# Side-chain recognition at a grass ELMO domain-containing protein

The target was an ELMO domain-containing protein from the grass family, Poaceae, and the sequence used may represent just one domain.

Target sequence: ISSAAKPRSLIGAVFLNLLIENDRAFDILYCITFKLMDRKWLEMHATYMDFNTVIKSTRRQLERELLLEDIQQIEDMPSYSFLAR

Its binding site was largely helical, with aliphatic and aromatic side chains interspersed among charged ones. The binder was a 93-residue miniprotein of four helices.

Starting binder: DEEAELFDAFLEQAFAFMPSIAKKAAKKGEEPSFRKLFSENAHELPVAVERIREEILKAAAASAKDPDNEELFRLLTRRLDKSDSATFFFLLQ

This is the structural model for those sequences.
Amino acid sequence: ISSAAKPRSLIGAVFLNLLIENDRAFDILYCITFKLMDRKWLEMHATYMDFNTVIKSTRRQLERELLLEDIQQIEDMPSYSFLAR
Amino acid sequence: DEEAELFDAFLEQAFAFMPSIAKKAAKKGEEPSFRKLFSENAHELPVAVERIREEILKAAAASAKDPDNEELFRLLTRRLDKSDSATFFFLLQ
Repeated sequence: ISSAAKPRSLIGAVFLNLLIENDRAFDILYCITFKLMDRKWLEMHATYMDFNTVIKSTRRQLERELLLEDIQQIEDMPSYSFLAR
Repeated sequence: DEEAELFDAFLEQAFAFMPSIAKKAAKKGEEPSFRKLFSENAHELPVAVERIREEILKAAAASAKDPDNEELFRLLTRRLDKSDSATFFFLLQ
């Protein structure tokens, strides 16, 4: 079992599928990433010294979301709701 | 495995933009928020988006050597070619 490799491979596969299914998914996912970084920066009361921690937290949340069972389009990501205006 | 590399390339390039912005704010003695940094540096964002597109396309081309992935990467190339940076700015407001 290559469980560590398998989760990474699944994350990548979901990522590619999202990009294939929607012309705007690339831009949307990039926006989601920035919104997550902004939210985590505020939640942690981060300073410049905390930047790597904010990045790690953002990456982990994106990875967790991509591994959810029902992610078939970019709108299925929980963090997509942060783009709603 | 190649799919994971594409996702890693996406994240690496997305995160690469923010250190330079954070360093600029720190030099001014300010405690930055991404919203303020974004509005002040919006002119640099199209360049960053283009770099991300280029890195993903480069990684996708390397992965297309596998016949099972060829059609997916052809479709991906088309999808990235249609990206709209104006939508990007709108969503980040």

Each round applied one or more swaps to the working design, the best binder so far, and was judged against it. All structures and changes in binding were predicted, and none was measured.

## 1. Positions 79, 84 and 93

Histidine in place of both Arg79 and Asp84, with tryptophan in place of Gln93, gave a poorer predicted binder. In helix 3, Arg79 had formed a salt bridge with target Asp23 and a hydrogen bond to the Ile20 backbone. The backbone of loop residue Asp84 had bonded to target Asp27, while Gln93 was peripheral. The variant could not be placed reliably, leaving the cause unresolved.

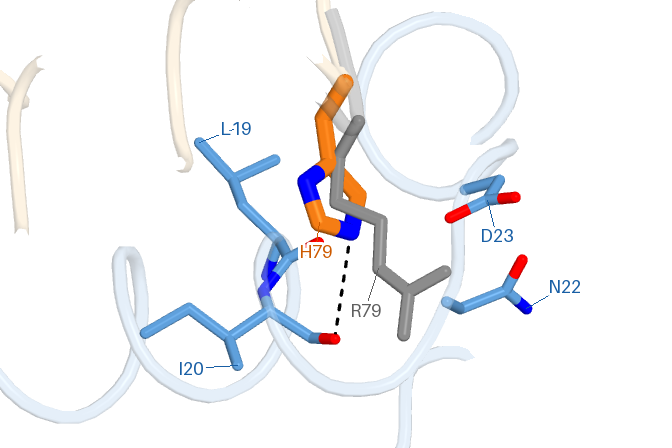
Histidine (orange) in place of Arg79 (gray), with target Leu19, Ile20, Asn22 and Asp23 (blue). Throughout, dashed lines are the polar contacts of just the one model drawn; a bond that most other predictions lack is treated as absent in the text.

## 2. Position 23

Tryptophan in place of Lys23 left predicted affinity about the same. The helix 1 lysine had rested against target Tyr48. Tryptophan found no lasting partner, but binder Pro32 picked up Tyr48, perhaps compensating. Lysine was retained.

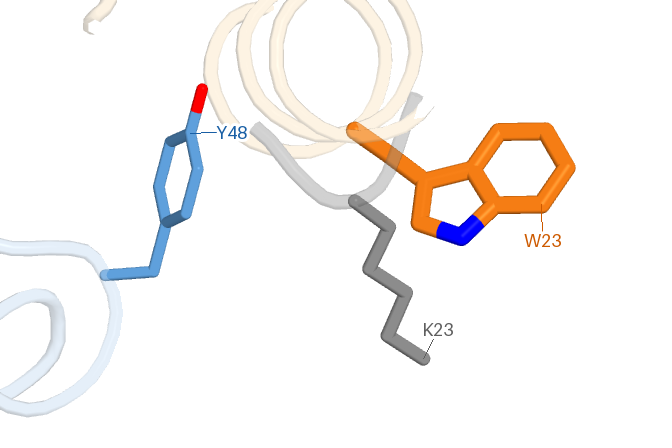
Tryptophan in place of Lys23, with target Tyr48.

## 3. Position 56

Leucine in place of Ile56 made no clear difference in silico. Both isomers lay against target Phe26 from helix 2, suggesting that this hydrophobic contact tolerated either branching pattern. The starting binder remained the working design.

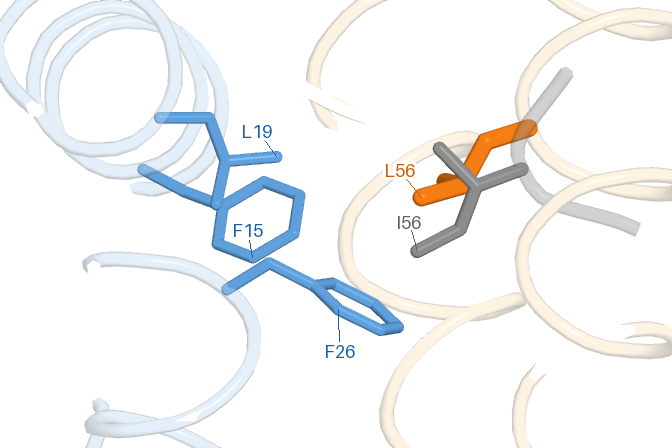
Leucine in place of Ile56, with target Phe15, Leu19 and Phe26.

## 4. Positions 11 and 17

With aspartate in place of Leu11 and leucine in place of Phe17, predicted affinity was far lower. These helix 1 residues had contacted target Arg59 and Phe34, respectively. Aspartate might seem a natural partner for arginine, but it sacrifices nonpolar surface and favors helices less than leucine does. No dependable complex emerged to test that explanation.

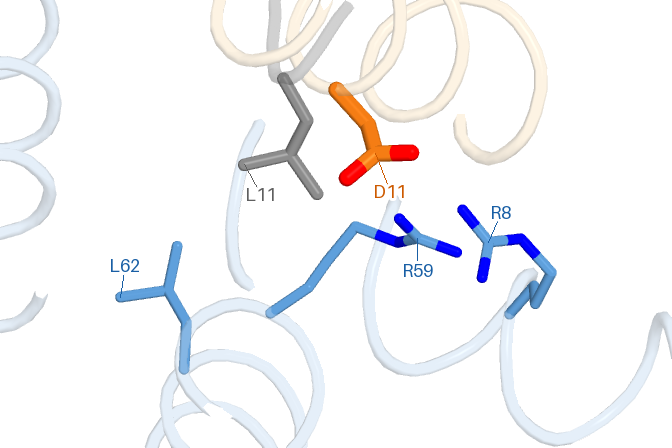
Aspartate in place of Leu11, with target Arg8, Arg59 and Leu62.

## 5. Positions 18, 32 and 72

Leucine in place of Met18, valine in place of Pro32 and lysine in place of Leu72 together outperformed the working design in silico. In helix 1, Leu18 kept target Phe34 and Phe51 but lost Met37. In the following loop, Val32 gave up a backbone hydrogen bond and most contact with target Trp41. In helix 3, Leu72 had only grazed target Ile20, whereas Lys72 lay against Leu16, plausibly using its hydrocarbon stem. Binder Lys82 also lost its salt bridge to target Asp23, so the contacts did not readily explain the gain. All three swaps were carried forward.

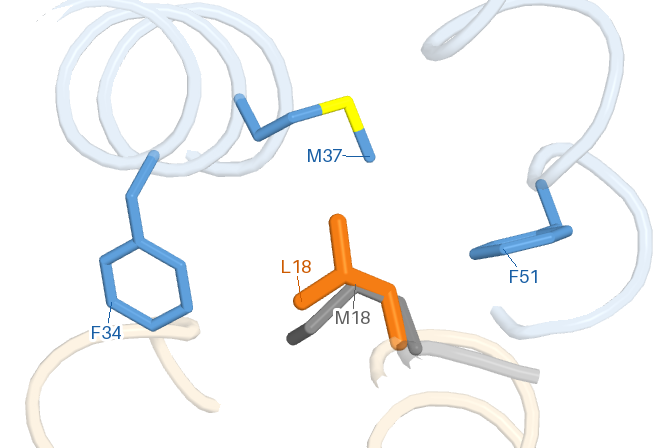
Leucine in place of Met18, with target Phe34, Met37 and Phe51.

## 6. Positions 7, 22 and 79

Lysine in place of Phe7, with tyrosine in place of both Ala22 and Arg79, made a much poorer predicted binder. In helix 1, Phe7 had nestled among target Ile11, Phe15, Glu63 and Leu66, and Ala22 beside Tyr48 and Phe51. Charge in the first spot, crowding in the second or loss of the Arg79 salt bridge could each have mattered, but the binding mode was too uncertain to tell.

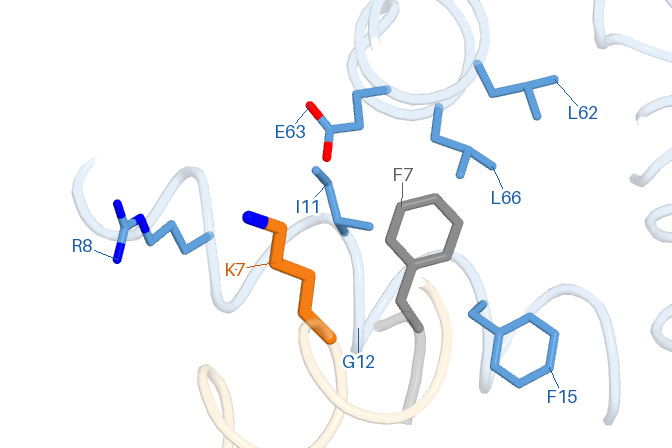
Lysine in place of Phe7, with target residues including Ile11, Phe15, Glu63 and Leu66.

## 7. Position 88

Isoleucine in place of Phe88 was expected to help greatly. Both side chains reached from helix 4 to target Asp27, Tyr30 and Cys31. Elsewhere, binder Phe10 gained target Thr33, Leu76 gained Ile20 and Arg79 gained Asn22. The smaller side chain may have let the helices settle more closely, although its unchanged partners did not establish this. Ile88 joined the working design.

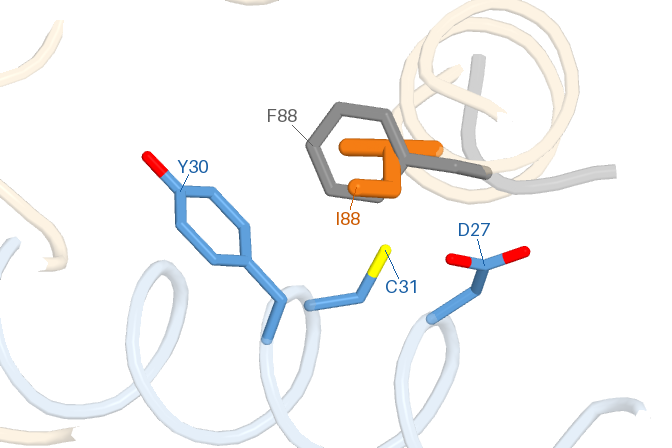
Isoleucine in place of Phe88, with target Asp27, Tyr30 and Cys31.

## 8. Positions 15 and 80

Leucine in place of Phe15 and methionine in place of Leu80 underperformed by a wide margin in silico. The binder's Phe15, in helix 1, had spanned target Tyr30, Thr33, Phe34, Met37 and Phe51; leucine reached only Met37. In helix 3, Met80 preserved the contact with target Phe26. Loss of the broad aromatic face was the likelier cause, though neither swap was tried alone.

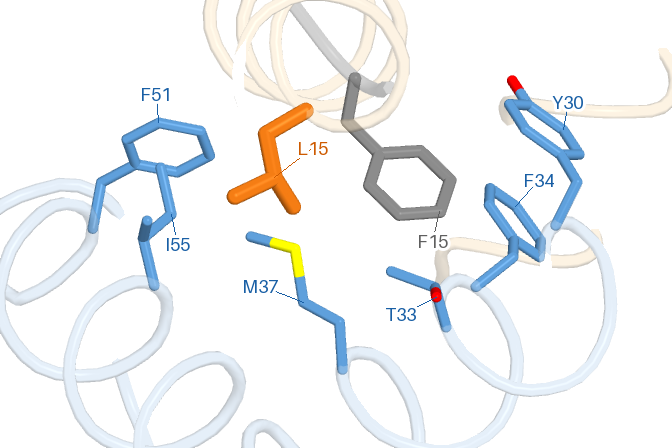
Leucine in place of binder Phe15, with target residues including Tyr30, Thr33, Phe34, Met37 and Phe51.

## 9. Positions 6, 11 and 52

Tryptophan in place of Leu6, glutamate in place of Leu11 and tyrosine in place of Ile52 lowered predicted affinity sharply. Leu6 had touched target Phe15 and Leu16, and Ile52, in helix 2, had met Phe26 and Tyr30. Larger rings may have crowded these spots, but no trustworthy arrangement was found. As in round 4, an acid at position 11, near target Arg59, came with other changes and could not be blamed alone.

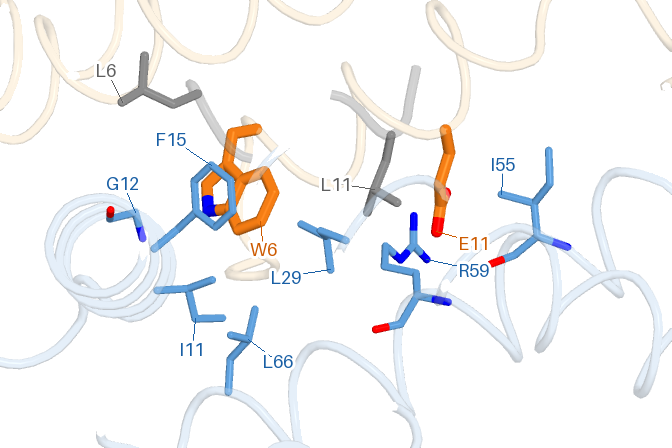
Tryptophan in place of Leu6 and glutamate in place of Leu11, with target residues including Phe15 and Arg59.

## 10. Position 35

Alanine in place of Arg35 gave a comparable predicted binder. The helix 2 arginine had paired with target Asp38 but also stood near the like charge of Lys35. Alanine scarcely reached the target, so attraction and repulsion may have been removed together. Arginine stayed.

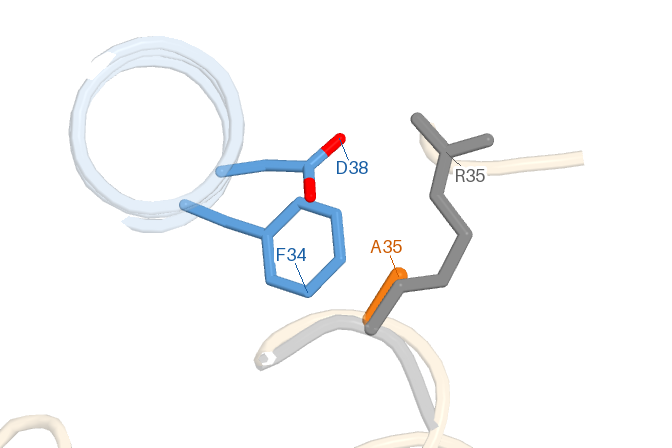
Alanine in place of Arg35, with target Phe34 and Asp38.

## 11. Positions 37 and 79

Predicted affinity was higher with valine in place of Leu37 and glutamine in place of Arg79. Position 37, in helix 2, had no persistent target contact either way. Gln79 gave up the salt bridge to target Asp23, but kept the hydrogen bond to the Ile20 backbone, added another to the Asn22 backbone and touched Leu19. A neutral amide can satisfy backbone groups without the cost of burying a charge, which may explain the gain, though an indirect effect of Val37 remained possible. Both swaps were kept.

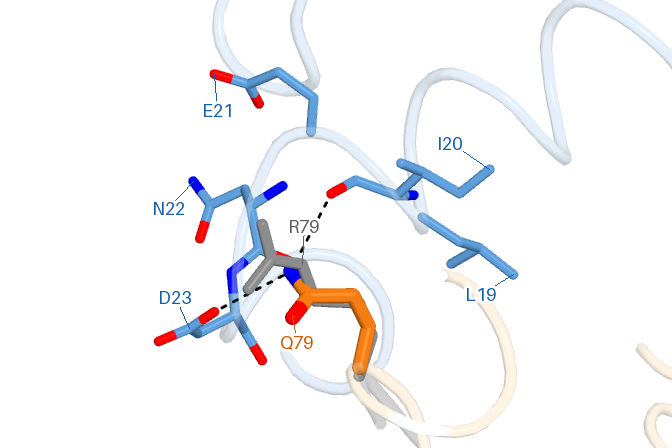
Glutamine in place of Arg79, with target Leu19, Ile20, Glu21, Asn22 and Asp23.

## 12. Positions 23 and 82

Arginine in place of Lys23, with alanine in place of Lys82, was expected to hurt severely. Arg23 largely withdrew from target Tyr48. In helix 3, Ala82 still touched target Asp23 but could not form the salt bridge that Lys82 had regained. With position 79 now neutral, that charge pair may have mattered more than in round 5, although the two swaps were not separated.

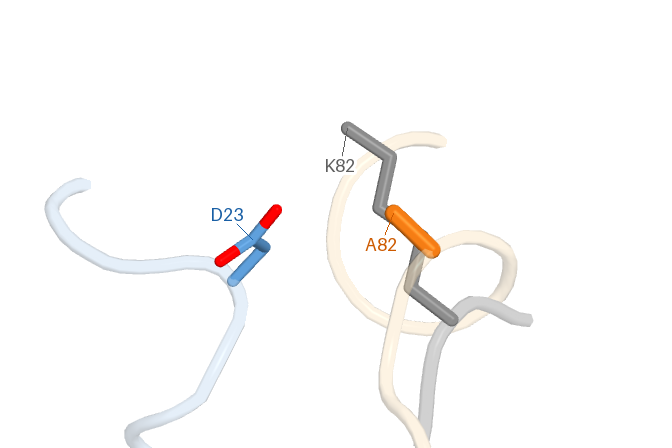
Alanine in place of Lys82, with target Asp23.

## 13. Position 49

Alanine in place of Val49 underperformed in silico. This helix 2 position exchanged target Phe26 for Tyr30, while binder Leu6 lost target Phe15 and Leu16, and Phe7 lost Leu62. Trimming valine to a methyl group probably left the aromatic patch less well filled and shifted helix 1.

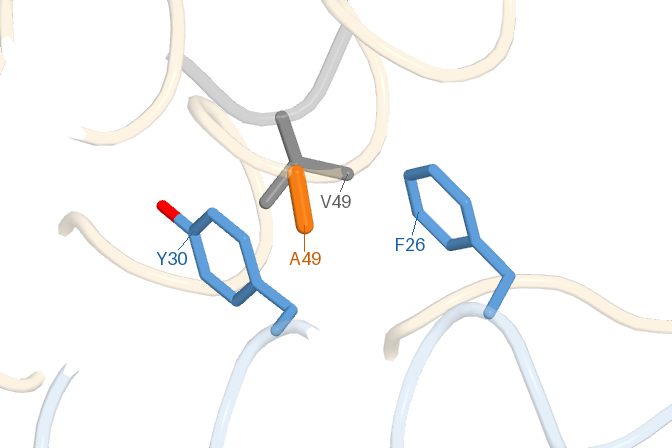
Alanine in place of Val49, with target Phe26 and Tyr30.

## 14. Positions 3, 49 and 53

Alanine in place of both Glu3 and Val49, with lysine in place of Arg53, yielded a far poorer predicted binder. Early in helix 1, Ala3 kept target Gly12 and Leu16 but lost Ala13. Ala49 again traded target Phe26 for Tyr30. Lys53 stayed on Phe26 and added a salt bridge to target Asp27, which apparently could not offset the thinner packing.

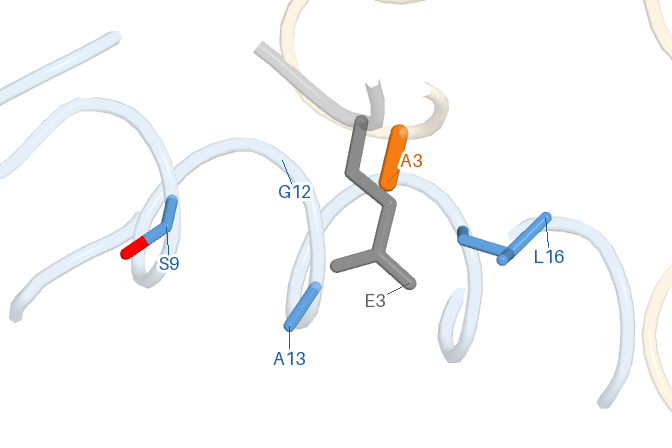
Alanine in place of Glu3, with target Ser9, Gly12, Ala13 and Leu16.

## 15. Positions 3, 14 and 56

Leucine in place of Glu3, serine in place of Ala14 and histidine in place of Ile56 underperformed heavily in silico. Leu3 lost target Leu16, while Ser14 preserved alanine's packing and backbone hydrogen bond with target Tyr30. His56 left target Phe26, and binder Ile52 lost Tyr30. Since leucine had been tolerated at position 56, histidine's polar ring was a plausible but unproven cause.

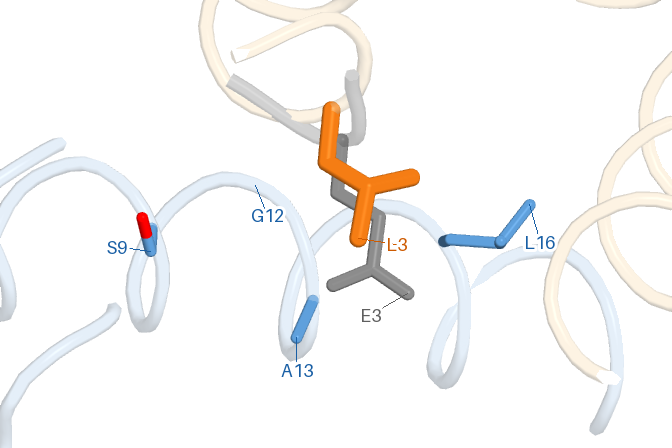
Leucine in place of Glu3, with target Ser9, Gly12, Ala13 and Leu16.

## 16. Positions 14 and 32

Tryptophan in place of both Ala14 and Val32 reduced predicted affinity. Trp14 extended beyond target Tyr30 to Thr33, Phe34 and Met37, and Trp32 engaged Trp41. However, the binder's Phe15 lost target Tyr30 and Thr33, suggesting that the new ring at position 14 displaced an already well-seated neighbor.

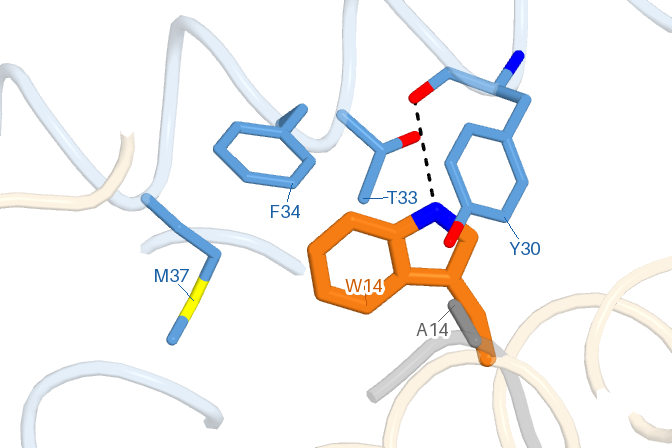
Tryptophan in place of Ala14, with target Tyr30, Thr33, Phe34 and Met37.

## 17. Positions 27 and 49

Glutamate in place of Lys27, with alanine in place of Val49, was expected to hurt substantially. Ala49 once more left target Phe26 for Tyr30, and binder Lys82 lost its salt bridge to target Asp23. Position 27, in helix 1, had no stable target contact with either charge, so the contacts did not clearly explain why the drop exceeded that for Ala49 alone.

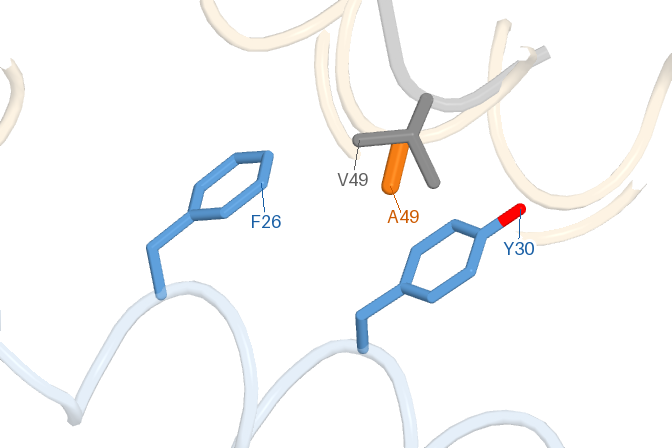
Alanine in place of Val49, with target Phe26 and Tyr30.

## The resulting binder and the target's preferences

The best design came from round 11 and carried Leu18, Val32, Val37, Lys72, Gln79 and Ile88. It was a far better predicted binder than the start, with a confidently modelled interface.

Final binder: DEEAELFDAFLEQAFAFLPSIAKKAAKKGEEVSFRKVFSENAHELPVAVERIREEILKAAAASAKDPDNEEKFRLLTRQLDKSDSATIFFLLQ

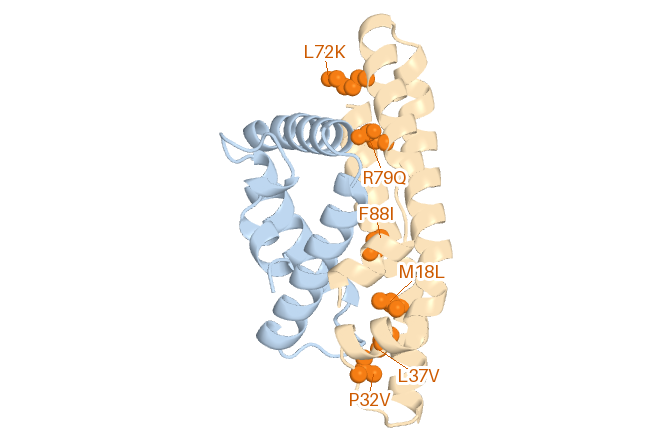
The final complex, with the target pale blue, the binder pale orange and side chains that differ from the start as orange spheres.

The predictions favored closely fitted hydrophobic side chains. The clearest evidence came from single swaps: isoleucine over phenylalanine at binder position 88, against target Tyr30 and Cys31, and valine over alanine at 49, against Phe26. Isoleucine and leucine served equally at 56.

Combined swaps gave more tentative guidance. They favored binder phenylalanines at 7, beside target Ile11 and Leu66, and at 15, across Tyr30 to Met37, with a small alanine at 14. At the polar edge, they favored Gln79 for the target backbone at Ile20 and Asn22, and Lys82 for Asp23.

Changes to avoid, on the same predicted evidence, included shrinking binder positions 15 or 49, putting charged or polar groups at 7, 11 or 56, and adding bulky rings at 6, 14 or 52. Extra contacts or a new salt bridge did not ensure higher predicted affinity when existing packing was disturbed.